# Reshaping a minibinder along a strand of desulfoferrodoxin

The surface of desulfoferrodoxin covered by this binder consists of an exposed β-strand, the loop leading into it, and a neighbouring patch of largely nonpolar side chains. The target comes from Methanomicrobiaceae, and the minibinder has 66 residues. All structures and changes in binding described here come from computation, not experiment.

Target sequence: MTGMPVLYKCDKCGKVIMITSSGEGKLVCCDQDMRLLEAKTADFKNEKHVPIIEKSAGGIKVTVGSIIHPMTEEHHIEWIAVVDGDKFMAKCLKPGDEPVAEFPISNTNVKAFEYCNIHEFWSNGK

Starting binder: MEEFILKATDKKTGKIYTFFLTVDDDGSIMLEALSPDFSFNEDYSFAVLVYREDGKLKAKVFVTKN

The two are predicted to dock like this:
Amino acid sequence: MTGMPVLYKCDKCGKVIMITSSGEGKLVCCDQDMRLLEAKTADFKNEKHVPIIEKSAGGIKVTVGSIIHPMTEEHHIEWIAVVDGDKFMAKCLKPGDEPVAEFPISNTNVKAFEYCNIHEFWSNGK
Amino acid sequence: MEEFILKATDKKTGKIYTFFLTVDDDGSIMLEALSPDFSFNEDYSFAVLVYREDGKLKAKVFVTKN
């Protein structure tokens, strides 16, 4: 996955980390190898995760997803992010928020990402 | 809202890049590259770390050319 942060997850404790350099060693947490997360770009049948970008009065509006994602304490989007040239922006979300973020950029053809506490890492594939 | 001017050295090339970071009260961030020869694209991997040390908010940025 080029041009994206590299994320690893421990399947035992749920810890997610970002690495800045590949290195040669293994990443180990809870006595097991951490799992590389690849951003998913193909939606589930009944639950949509791929971020959708629309132009808004103040820039762009990113919604997760084509069907509004749940925002309960047990199952919610933790953050939405975009990358546009010299800017990376991330909006933190909490249970009860709408799964929506607005960003002050004019370009609608940008990479967008989101992280779900249950279904993990997703992108619009751009 | 807190603001940071941060430098990151690419370990492969030794090149130093400068960034402007804002961190809102809810944890939301904007990270802007101030170095004109850097872009958030497939040529680079990056990470941003925001943490508290002795009650103070601190941040670091990491970059590496792919």
């Amino acid at each position: 996955m080029t041009g994206m942060p590299v994320l690893y997850k421990c399947d035992k404790c749920g810890k997610v980390i970002m690495i800045t350099s590949s290195g040669e060693g293994k990443l180990v947490c809870c006595d097991q190898d951490m799992r590389l997360l690849e951003a998913k770009t193909a939606d589930f049948k009944n639950e949509k995760h791929v971020p959708i970008i629309e132009k808004s009065a103040g820039g762009i509006k990113v919604t997760v997803g084509s069907i509004i994602h749940p925002m309960t304490e047990e199952h919610h989007i933790e953050w939405i992010a975009v990358v546009d040239g010299d800017k990376f922006m991330a909006k933190c979300l909490k249970p009860g928020d709408e799964p929506v973020a607005e960003f002050p950029i004019s370009n609608t053809n940008v990479k967008a990402f989101e992280y779900c506490n249950i279904h993990e890492f997703w992108s619009n594939g751009k | 809202m807190e603001e940071f001017i941060l430098k990151a050295t690419d370990k492969k090339t030794g090149k130093i890049y400068t960034f402007f970071l804002t961190v809102d009260d809810d944890g939301s961030i904007m990270l802007e590259a101030l170095s004109p020869d850097f872009s958030f694209n497939e040529d680079y991997s990056f990470a941003v770390l925001v943490y508290r040390e002795d009650g103070k908010l601190k941040a670091k940025v990491f970059v590496t050319k792919n």

The binder's third strand pairs with the target through backbone hydrogen bonds, joining binder I29, L31 and A33 to target A90, F88 and D86, respectively. Nearby, binder F40 reaches from a loop to lie against target V83 and G85 through F88. Each candidate is compared with its parent, the best design so far.

## 1. I29W

Binder I29 rests its side chain against target F88 while its backbone pairs with A90. With tryptophan here, predicted affinity falls. The candidate has no reliable modelled placement, so its contacts are unknown, but the large indole may crowd the paired strands. The starting design remains the parent.

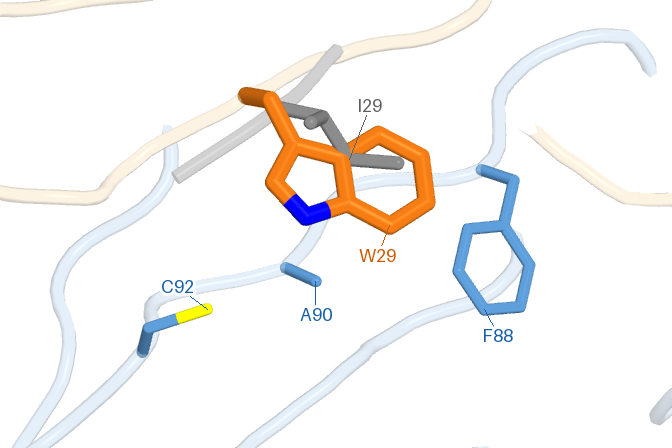
I29W, with the old side chain in gray, the new one in orange, and target F88, A90 and C92 in blue. The close-ups each come from a single predicted structure, whose polar contacts are dashed; only those that persist from model to model count as bonds in the text.

## 2. M30R, L31F, D43P and F46L

Binder M30 touches target M89, while L31 pairs with the backbone of target F88. On the binder's fourth strand, F46 also meets F88; loop residue D43 has no lasting contact.

This candidate is a far poorer predicted binder and is dropped. No convincing complex emerges. A charge beside M89 or less aromatic surface against F88 could be costly, but the effects cannot be separated.

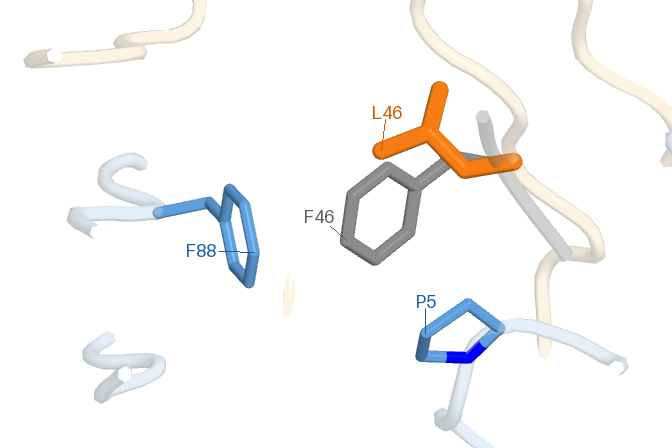
F46L near target P5 and F88, with the candidate overlaid on the parent's pose.

## 3. L31K and E42D

Binder L31 hydrogen-bonds to target F88 within the strand pairing, and loop residue E42 touches target T2. The modelled interaction gets much weaker, so the parent stays. The binding geometry is uncertain. Lysine may bring charge into a nonpolar environment, or the shorter aspartate may fall short of T2.

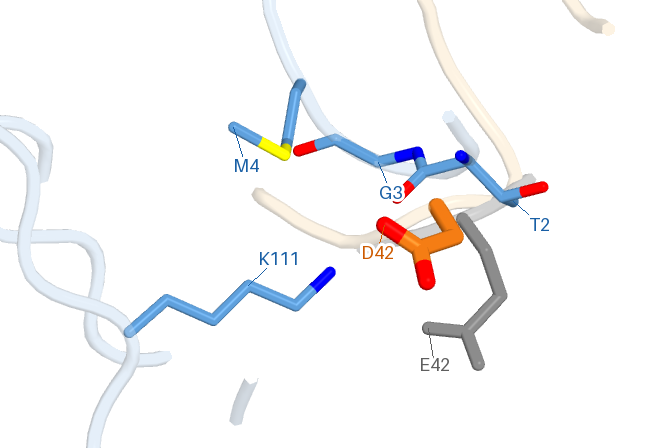
E42D, superimposed on the parent's pose, with target T2, G3, M4 and K111.

## 4. S28I

Early in the binder's third strand, S28 contacts target K91 and hydrogen-bonds to the backbone of C92. The isoleucine candidate ranks far worse and is discarded. It cannot be placed with confidence. Isoleucine has no hydroxyl and branches close to the backbone, either of which might suit this spot poorly.

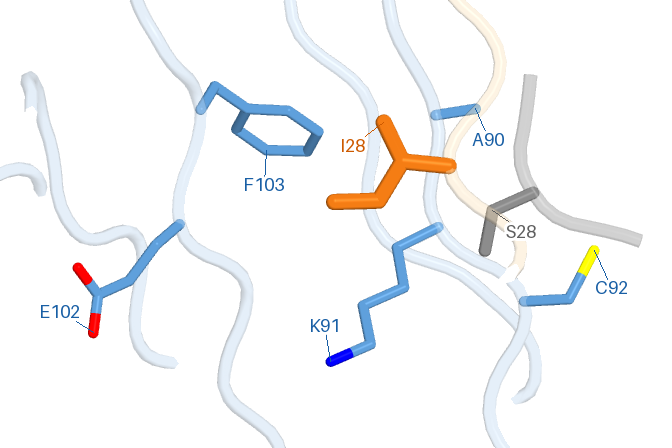
S28I beside target K91, C92, E102 and F103.

## 5. F40S, E42T, F46M and F62Y

Binder F40 covers the target patch around V83 and F88, while binder E42, F46 and F62 touch target T2, F88 and T20, respectively. Predicted affinity falls sharply, and none of these substitutions is kept. No dependable arrangement is available to inspect. Losing the broad F40 ring is a plausible cause, though it is not tested alone.

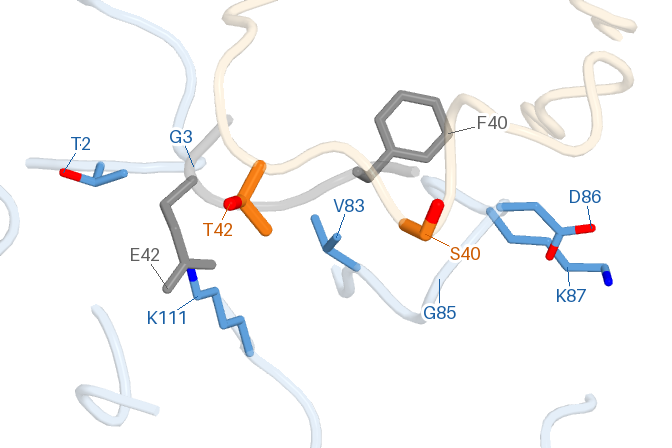
F40S and E42T laid onto the parent's pose, near target T2, V83, G85 and D86.

## 6. S39L and F46W

Binder loop residue S39 only grazes target G85, and binder F46 lies against target F88. The pair yields a better predicted binder, which becomes the parent.

L39 now rests on target G85 and D86. W46 retains F88 and reaches target T20, adding a hydrogen bond from its own backbone. The larger side chains may cover the surface more fully, although neither earns separate credit. Some packing is lost: binder F40, A47 and F62 ease away from target G85, M18 and T20, respectively.

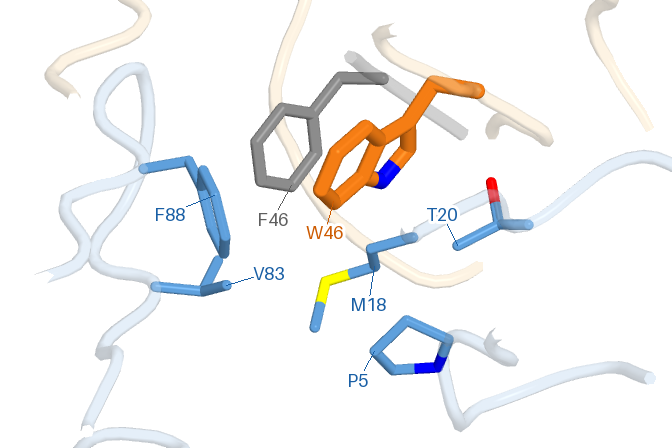
F46W among target P5, M18, T20, V83 and F88.

## 7. S45P

Binder S45, in the fourth strand, touches target S21. The proline candidate is predicted to bind more weakly, so serine stays. P45 contacts target T20 instead. Proline lacks a backbone NH and restricts backbone angles, which may distort the strand beside binder W46.

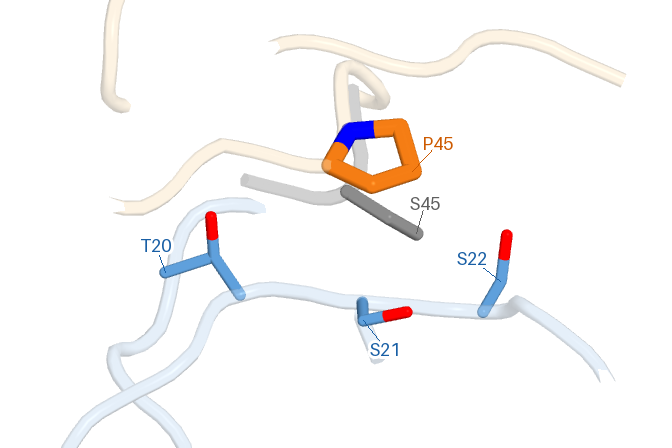
S45P with target T20, S21 and S22.

## 8. S45H

The same serine, lying against target S21, now becomes histidine. Predicted affinity is essentially unchanged, and the parent is retained. H45 keeps the S21 contact and hydrogen-bonds to the backbone of target T20. An exposed hydrogen bond often just replaces one with water, which may explain the lack of gain.

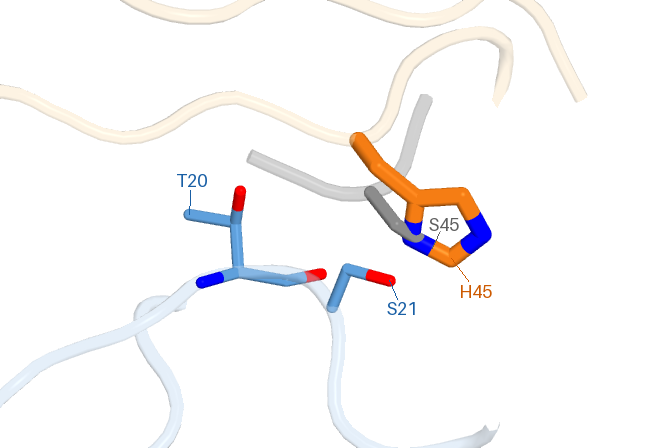
S45H next to target T20 and S21.

## 9. F40Y

Binder F40 nestles against target V83, D86, K87 and F88, with a backbone hydrogen bond to G85. Adding a hydroxyl makes the modelled interaction much weaker, and phenylalanine stays. The candidate's position on the target is unresolved; perhaps the ring's tip has little room for a polar group.

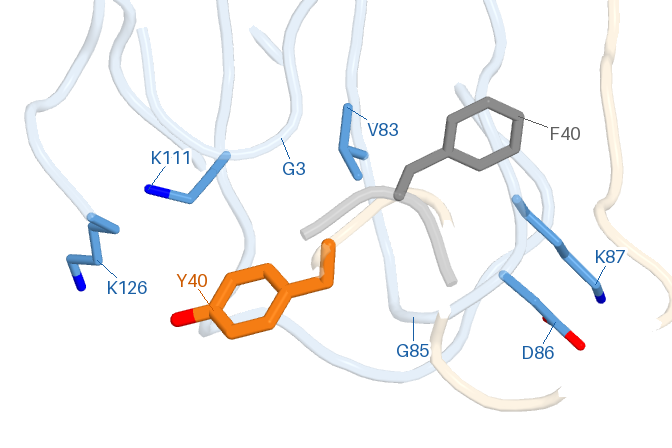
F40Y near target V83, G85, D86 and K87.

## 10. D24Y and M30F

Binder D24, in the second strand, makes no persistent target contact, whereas M30 leans on target M89. This candidate ranks worse and is set aside. F30 touches target K87 as well as M89, and Y24 remains unengaged. These contacts do not explain the decline, and either substitution could be responsible.

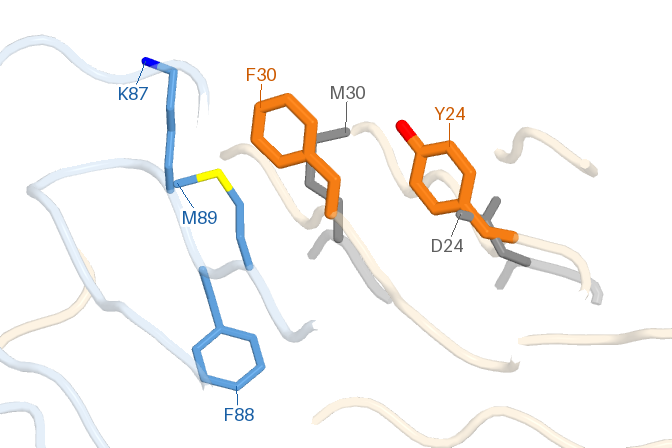
M30F and D24Y, shown with target K87, F88 and M89.

## 11. S28Y

Binder S28 still touches target K91 and bonds to the C92 backbone. With tyrosine, the design is predicted to bind more tightly, and S28Y joins S39L and F46W in the parent.

Y28 lies against target K91 and F103 and hydrogen-bonds to the backbone of E102. Unlike isoleucine, it offers a flat ring with a polar tip, probably a better match here. Elsewhere, binder G27 pairs with target C92, W46 reaches target V83, and A47 regains target M18. Binder D26 loses its salt bridge to target K91, and I29 its packing against target F88.

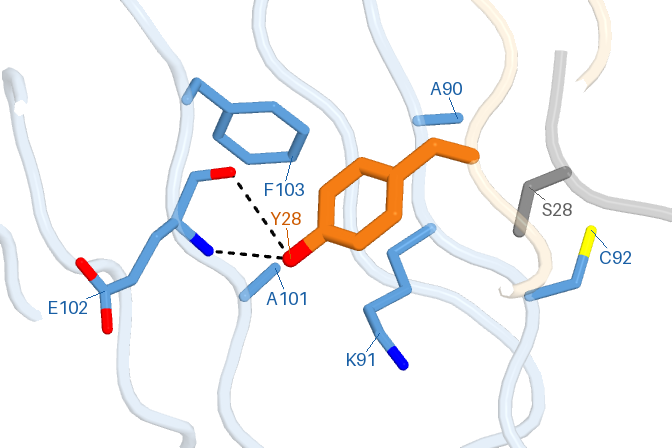
S28Y with target K91, C92, E102 and F103.

## 12. M30F, V48I, K60R and T64S

Binder M30 contacts target M89, and V48 only brushes target M18 and F88. In the binder's fifth strand, K60 has no stable contact and T64 skims target S21 and S22. Predicted affinity rises, and all four substitutions are carried forward.

F30 spans target M89 and P104, and S64 settles against target S21. I48 remains marginal and R60 unengaged. The ring plausibly suits its nonpolar neighbours, but M30F also appeared in the poorer candidate 10. The difference could lie in the accompanying substitutions or in having Y28 nearby.

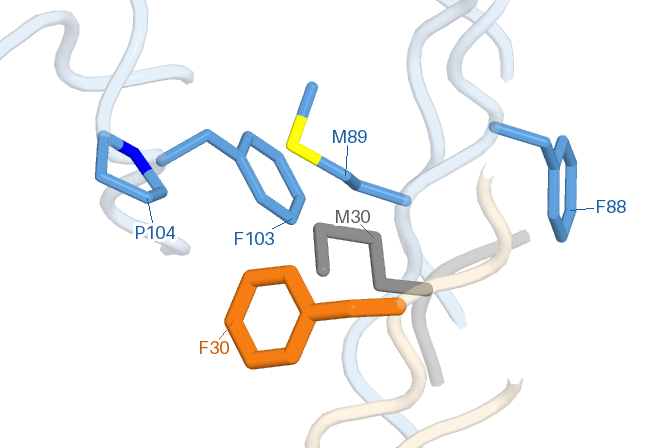
M30F beside target F88, M89, F103 and P104.

## 13. F40Y

In this parent too, binder F40 covers target V83 and D86 through F88. Tyrosine again gives a far poorer predicted binder and is rejected.

This time the contacts can be read. Y40 keeps those of phenylalanine and adds packing against target G85. Binder W46 leaves target V83 and pairs with the target's T20 backbone, while binder A47 gains target I19 and E42 loses target T2. The hydroxyl may therefore disturb the surrounding fit.

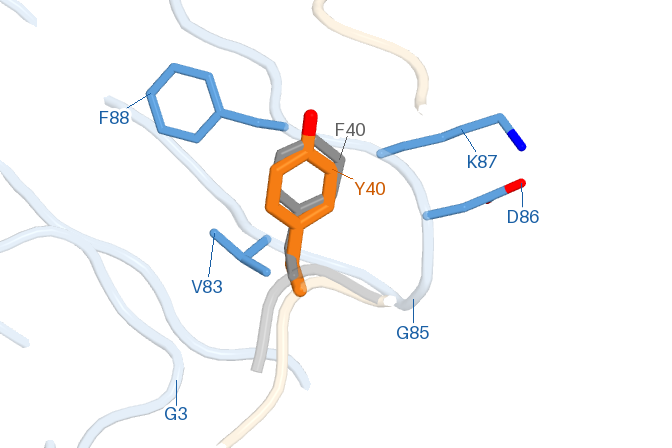
F40Y amid target V83, G85, D86, K87 and F88.

## 14. A33R and L39M

Binder A33 both touches and pairs with target D86, and binder L39 covers target G85 and D86. The candidate ranks far worse, leaving the parent in place.

R33 keeps alanine's contacts but forms no salt bridge with D86. M39 touches only G85. Binder F40 gains packing on G85, while W46 loses target P5. Lost packing or arginine's bulk could contribute; the pair does not reveal which.

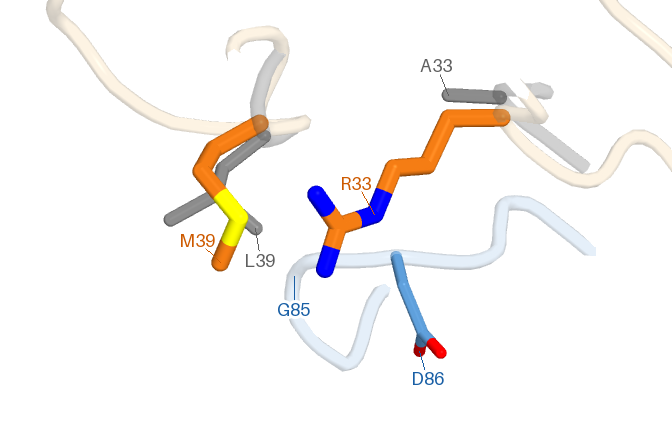
A33R and L39M alongside target G85 and D86.

## 15. F40W

Tryptophan now replaces binder F40 on the patch around target V83 and F88. Predicted affinity falls steeply, so the parent stands.

W40 preserves the old contacts and adds a hydrogen bond to the target's D86 backbone. Binder W46, however, loses target V83 and F88 while gaining hydrogen bonds to T20. As with tyrosine, a larger residue seems to displace W46 from its nonpolar seat.

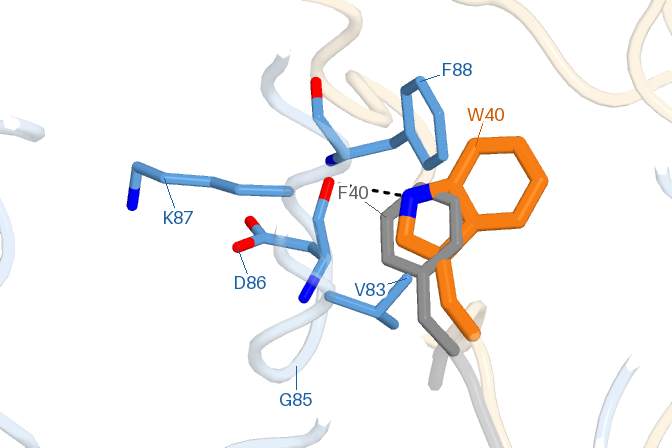
F40W with target V83, G85, D86, K87 and F88.

## 16. G27Y, I29L, F38N and N41V

Binder G27 and I29 pair with target C92 and A90, while binder loop residues F38 and N41 make glancing contact with target D86 and G3. The modelled interaction gets far weaker, and the candidate is not kept. No trustworthy binding mode is found. Disrupted strand pairing is one possibility, but no single substitution can be blamed.

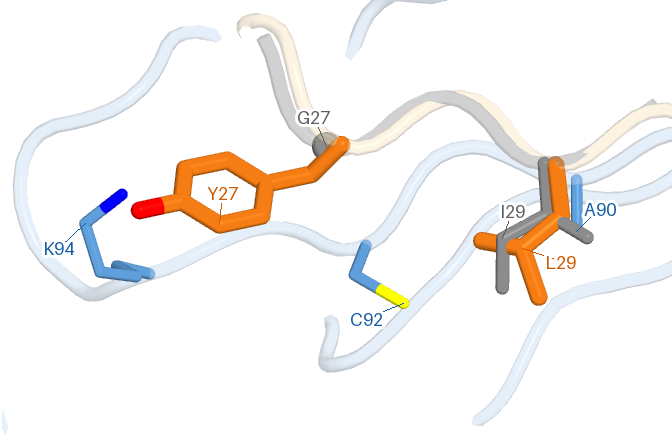
I29L and G27Y near target A90, C92 and K94.

## What this target wants from a binder

The best design is candidate 12, a far better predicted binder than the start, with a confidently modelled interface. It carries S28Y, M30F, S39L, F46W, V48I, K60R and T64S.

Final binder: MEEFILKATDKKTGKIYTFFLTVDDDGYIFLEALSPDFLFNEDYSWAILVYREDGKLKARVFVSKN

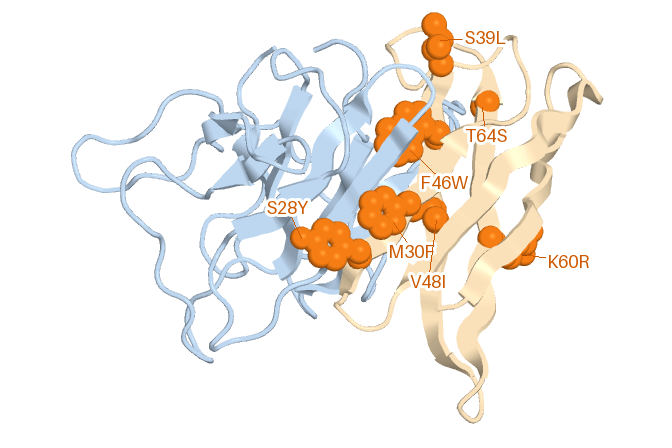
The whole final complex, with the target in pale blue, the binder in pale orange, and side chains that differ from the start as orange spheres.

The predictions favor a binder strand whose positions 27, 29, 31 and 33 pair with target C92, A90, F88 and D86. Tyrosine at binder position 28, reaching target K91, E102 and F103, is the only gain traced to a single substitution. Position 40 favors phenylalanine, with both tyrosine and tryptophan faring much worse.

Other preferences rest on combined substitutions: tryptophan at binder position 46 over target P5, V83 and F88; leucine at 39 against target G85 and D86; and, less certainly, phenylalanine at 30 against target M89 and P104.

The predictions disfavor tryptophan at binder position 29, isoleucine at 28 and proline at 45. Candidates placing a positive charge at 30, 31 or 33 also fare badly, though always alongside other changes. Overall, they favor preserving the strand pairing and the fit of binder F40 and W46 over adding hydrogen bonds at the expense of that fit.